# Variants of a minibinder against a Holliday junction resolvase

Target, Holliday junction resolvase from Eubacteriales: MARTNYQRGYEIERKIVHQLTDQGYLVLRSAGSHSKIDVLGISKQRIVAVQSKRTKKFTPSVYKKEIQQIQEILQEYELGEKIDFEFWVWVDREGFRKWKVTDEVVKEVA

Starting binder: MSKKKKIKLLTKKIKRVMKKIEKSDEETFGDSLAELVEVAEALLIALNGNYGDIPPEALSDND

A model of the two together, with the target as the first chain:
């Protein structure tokens, strides 16, 4: 039986939850498989909203659509000062690569 | 209430509930944390565009 994209996505969301929880966030997962924002983390310092993907090999250009979707949310609701939006990619055998996304800038972060 | 206003209200409410948690004691911490979870869930629902699913209580401004 082949593993679905939903099942693989669920596995990396659990990793995100653990990583943010270890950093002291209150963490919530989206219930739906079609969610734009998969995980929400809340701390005293910030609110972080995370969209995640998984890949075997990282090719930055393939995520332009996902980044544009995040930027549309930021622009439509003027959220750039209130919520940090991040895009996390789990690269098999390598771990997460993470970007902070604003309406003007996409910057890789640690 | 507009989509933009709902998200701004939920974000503001999260900040106020975080202050409640800082001021809470052994008897009130659990209630304050439960409130934070409810508002945070509402914010996540809103960010995903599912405004009809937001519990009305989360949009209340009765801090």
């Amino acid at each position: 039986m082949a593993r679905t994209n939903y099942q693989r996505g669920y596995e990396i969301e659990r990793k995100i939850v653990h990583q943010l929880t270890d950093q002291g966030y209150l963490v919530l997962r989206s219930a739906g498989s079609h969610s734009k924002i998969d995980v929400l983390g809340i701390s005293k310092q910030r609110i972080v909203a995370v969209q995640s993907k998984r890949t075997k090999k990282f090719t930055p250009s393939v995520y332009k659509k996902e980044i544009q979707q995040i930027q549309e949310i930021l622009q439509e609701y003027e959220l750039g000062e209130k919520i940090d939006f991040e895009f996390w990619v789990w690269v098999d055998r390598e771990g997460f690569r993470k970007w902070k996304v604003t309406d003007e800038v996409v910057k890789e972060v640690a | 209430m507009s989509k933009k206003k709902k998200i701004k209200l939920l974000t503001k409410k999260i900040k106020r509930v975080m202050k409640k948690i800082e001021k809470s004691d052994e008897e009130t911490f659990g209630d304050s944390l439960a409130e934070l979870v409810e508002v945070a869930e509402a914010l996540l629902i809103a960010l995903n565009g599912n405004y009809g699913d937001i519990p009305p209580e989360a949009l209340s401004d009765n801090d």

All structures and outcomes here are computed predictions, and none has been verified by measurement.

1. K8L+E22N is predicted to make the starting binder bind the target worse. On the binder's first helix, K8 forms a salt bridge with target E78, and E22 lies against target K44. The variant cannot be placed reliably on the target. Each change removes a charge that complements its target neighbour, which may explain the loss, though their effects cannot be separated. The starting design remains the incumbent.

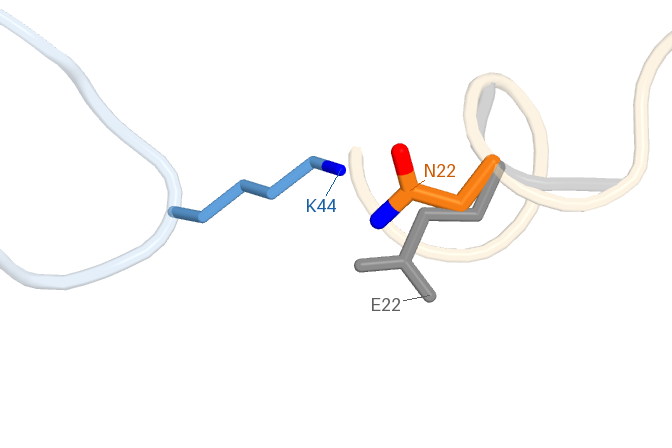
E22N beside target K44, with the variant laid onto the earlier pose, the old side chain gray, the new one orange and target residues blue. Here and below, any dashes link polar atoms that lie close in one sampled model; the discussion ignores those that don't recur across predictions.

2. Where K3Y+L43W is made, the binder's modelled affinity slips. In the incumbent, K3 rests against target Y77, while L43, on the second helix, sits among target L40, I47 and I83. The variant has no dependable binding position. Tryptophan may be too bulky for that hydrophobic patch, but K3Y could also contribute. Neither change is kept.

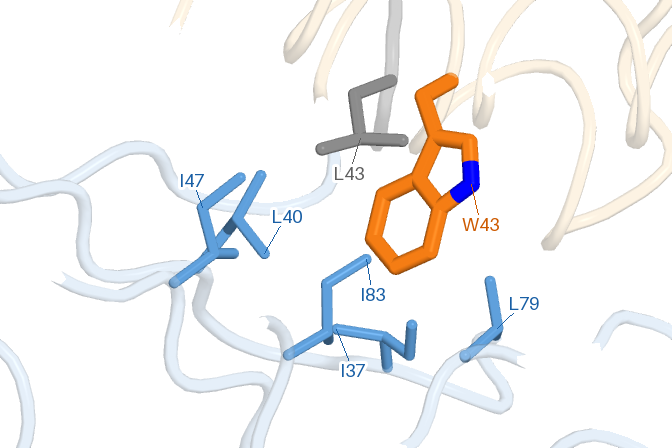
L43W among target I37, L40, I47, L79 and I83.

3. With M18Y+Y51I, predicted binding is about the same. Binder M18 originally touches target S43 and K44, and binder Y51 hydrogen-bonds to target Y77. The variant sits differently: its Y18 meets target L28, R29, S30, I37 and L40 and hydrogen-bonds to the backbone of that I37, while its I51 has no lasting partner. The tie therefore says little about either change in the original arrangement. The incumbent stays.

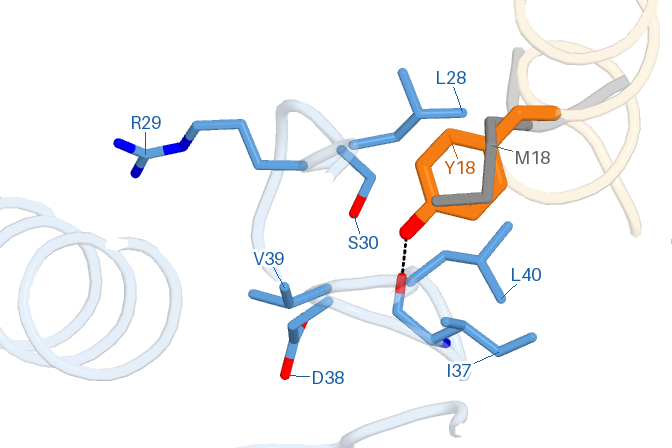
M18Y near target L28, R29, S30, I37 and L40, with the old binder laid onto the new pose.

4. Carrying M18Q+L36Y, the binder is expected to attach less firmly. The incumbent sets M18 against target S43 and K44, and L36 against L26 on a target strand. The variant's placement is uncertain. Both changes bring polar groups to nonpolar contact positions, and tyrosine adds bulk, so either could disturb the fit. The pair is dropped.

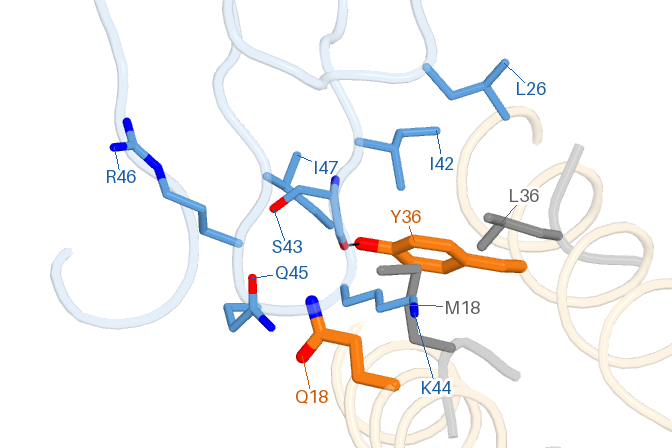
M18Q+L36Y with target L26, I42, S43, K44 and I47.

5. Modelling suggests that, upon S60K, the binder loses affinity. S60 lies in the binder's C-terminal loop and makes no persistent contact with the target, and the lysine variant has no well-defined position on it. The change adds a positive charge, but the contacts do not explain the result. Serine stays.

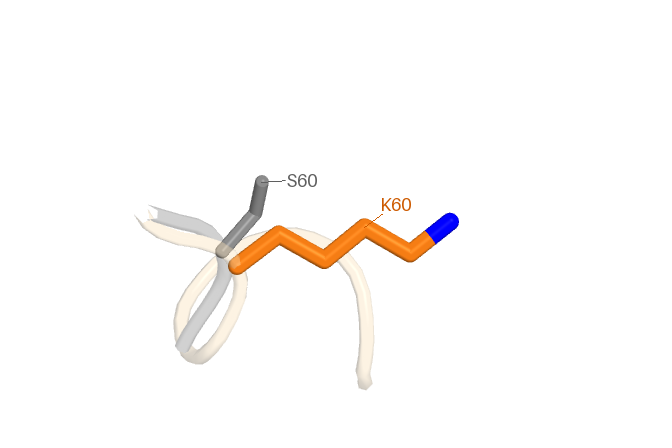
S60K, with no target residue near enough to be drawn.

6. L36F+Y51L makes the binder a worse partner for the target, as computed. It replaces the leucine that meets target L26 and the tyrosine that hydrogen-bonds to target Y77, and no trustworthy arrangement emerges. Both aromatic replacements of binder L36 so far accompany losses, hinting at limited room, although neither is tested alone. The starting design is still the incumbent.

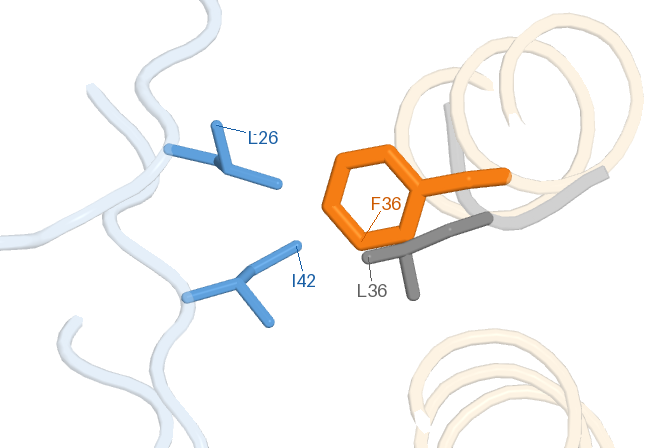
L36F beside target L26 and I42.

7. Where S32Y+V37T is made, predicted affinity climbs. Both positions are on the binder's second helix. Position 32 has no stable target contact as either serine or tyrosine. Binder V37 rests against target L26, whereas the similarly shaped but more polar T37 only grazes target L26 and L28. These contacts do not account for the gain, and neither change can take the credit alone. This variant becomes the incumbent.

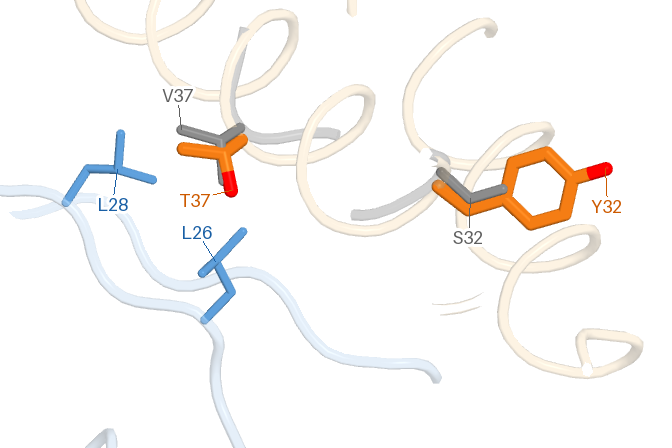
S32Y+V37T with target L26 and L28.

8. With M18A+L44S, binding is predicted to be severely compromised. Binder L44 spans target L28, R29, S30, I37 and L40, while binder M18 reaches target S43 and K44. The variant cannot be positioned with any certainty. Alanine and serine are much shorter than the residues they replace, so lost packing at one or both sites is a plausible cause. Both changes are discarded.

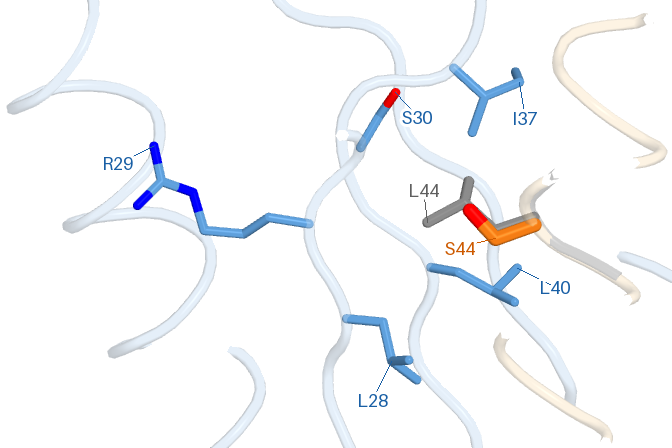
L44S with target L28, R29, S30, I37 and L40, the variant laid onto the earlier pose.

9. Carrying L44Q, the binder is expected to attach about as firmly as the incumbent. It adopts a different pose, however. Leucine occupies the largely hydrophobic patch around target L28, I37 and L40, whereas glutamine hydrogen-bonds to the backbone of target S43 and lies against target K44 and I47. The polar amide seems to be accommodated by a new arrangement, so the tie does not show that it suits the leucine's site. The incumbent keeps L44.

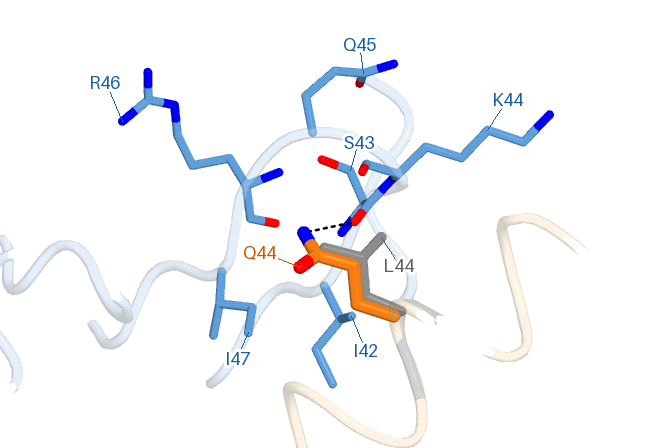
L44Q near target S43, K44 and I47, with the old binder laid onto the new pose.

10. Modelling suggests that, upon Y51M, the binder gains affinity. This loop position gives up its hydrogen bond to target Y77, and methionine forms no consistent contact in its place. The bond thus appears dispensable, perhaps because water can satisfy the same groups, but the contacts leave the improvement unexplained. Y51M joins S32Y+V37T in the incumbent.

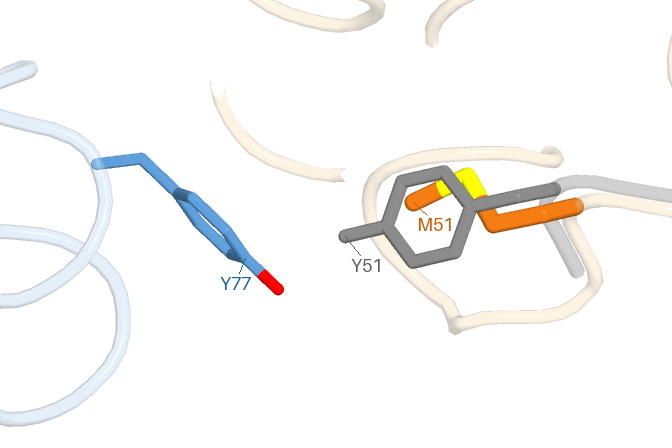
Y51M with target Y77.

11. K8N+I14F is predicted to make the binder bind far worse. In the incumbent, I14 nestles against the target's strand residues I42 and I47, and K8 pairs with target E78. No reliable complex emerges for the variant. A rigid phenyl ring may crowd the strands, and neutral asparagine cannot form a salt bridge; either or both could be responsible. The incumbent stands.

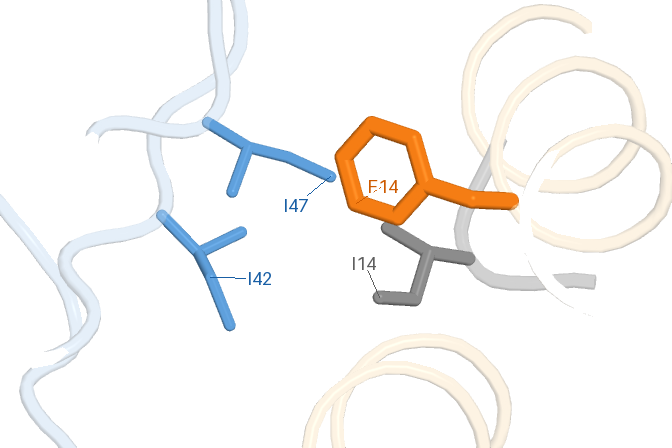
I14F beside target I42 and I47.

12. Where I7L is made, computed affinity is essentially preserved. From the binder's first helix, leucine touches target Y77 and L79 just as isoleucine does. The two side chains share their size and hydrophobic character, and this site seems indifferent to where they branch. The incumbent retains I7.

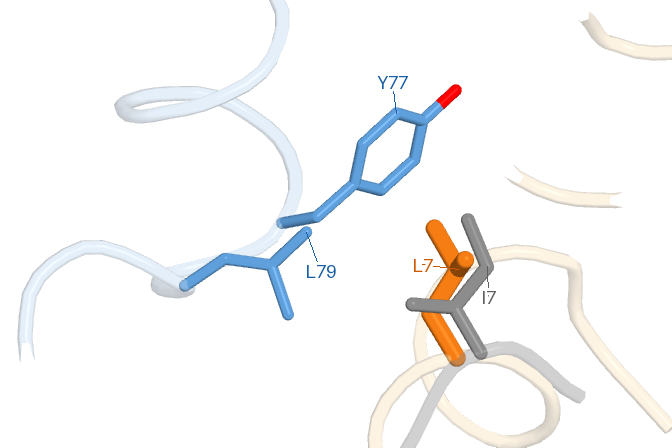
I7L beside target Y77 and L79.

13. With K8N+L47I, modelled binding is weakened. Binder position 8 trades its salt bridge with target E78 for a hydrogen bond to target K82. Binder position 47 keeps its contact with target I83 and adds target I37. Elsewhere, binder L43 gains contact with target I47, while binder T11 loses target K82. Every variant that replaces K8 fares worse, which suggests that the lysine helps, but each carries a second change. Neither change goes forward.

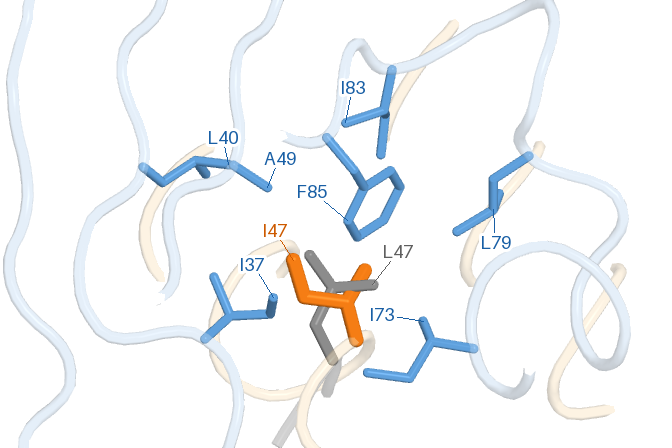
L47I among target residues including I37, L40, I83 and F85.

14. Carrying M51F, the binder is expected to hold the target more firmly. Where methionine has no regular partner, phenylalanine settles against Y77 on the target's helix, and contact between the aromatic side chains plausibly supplies the gain. Since methionine already outranks tyrosine, this position seems better served by a nonpolar ring than by one bearing a hydroxyl. F51 enters the incumbent.

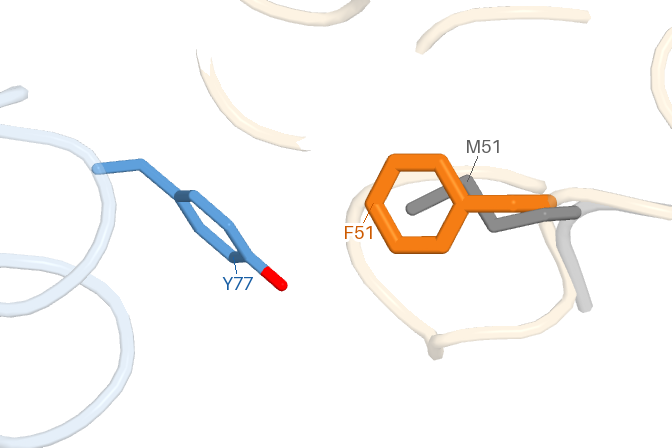
M51F with target Y77.

15. Modelling suggests that, upon T11I+V17I, the binder's affinity rises. On its first helix, T11 only brushes target I47, K82 and I83, whereas I11 makes fuller contact with target K82 and I83. Isoleucine is larger and wholly nonpolar, which should suit both the target isoleucine and the lysine's hydrocarbon stem. Binder position 17 has no sustained target contact before or after. T11I is thus the likelier contributor, though it is not tested alone. Both changes are kept.

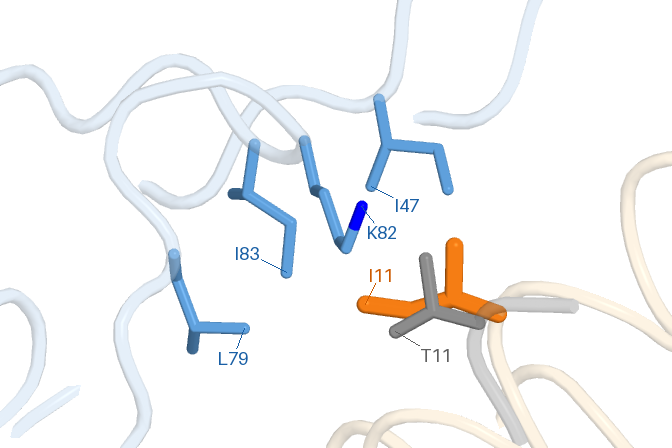
T11I among target I47, L79, K82 and I83.

16. I7W+T37M makes predicted binding much worse. Binder W7 keeps the contacts with target Y77 and L79, and binder M37 leans on target L26 and L28, which threonine only skims. Other contacts shift: binder L43 gains target I47 and I83, binder L47 exchanges target I83 for F85, and binder A40 loses target I42. The larger side chains may nudge the helices out of their preferred fit, though the blame cannot be divided. The incumbent is unchanged.

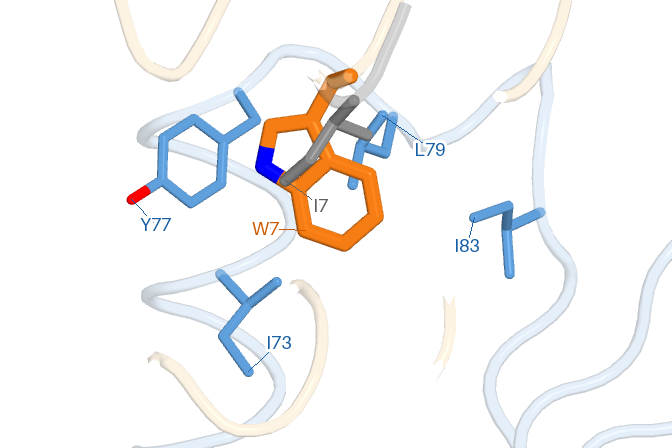
I7W among target I73, Y77, L79 and I83.

The best design overall is variant 15, which carries T11I+V17I+S32Y+V37T+Y51F relative to the start. It is predicted to bind far better than the starting binder, and its interface is modelled with confidence.

Final binder: MSKKKKIKLLIKKIKRIMKKIEKSDEETFGDYLAELTEVAEALLIALNGNFGDIPPEALSDND

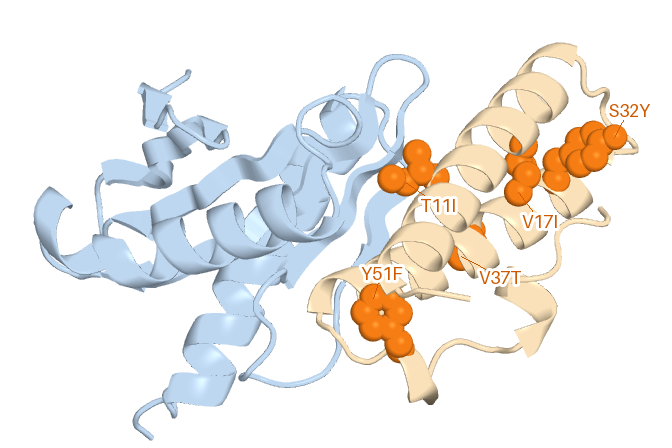
The whole final complex, with the target pale blue, the binder pale orange and the side chains that differ from the start as orange spheres.

For this target, the predictions favor two helices presenting mostly aliphatic side chains of moderate size. On the binder's first helix, isoleucine or leucine at position 7 meets target Y77 and L79, I11 meets target K82 and I83, I14 covers target I42 and I47, and M18 reaches target I42, S43 and K44. On the second, L36 and the small A40 cover target L26, L28 and I42, while L43, L44 and L47 engage the patch around target I37, L40 and I83. In the following binder loop, phenylalanine is the preferred residue at position 51, against target Y77.

Around this core, the favored design keeps complementary polar groups. Binder K4 and E22 form salt bridges with target E78 and K44, respectively, and binder N48 hydrogen-bonds to the backbone of target K36 and I37. Binder K8, which ends up against target K82, also appears worth keeping.

The predictions caution against aromatic bulk at binder positions 7, 14, 36 and 43, shortening M18 and L44 together, and removing the charges of K8 and E22, although all of these warnings rest on paired changes. S60K is disfavored on its own and S32Y+V37T is favored as a pair, in both cases for reasons the contacts do not reveal.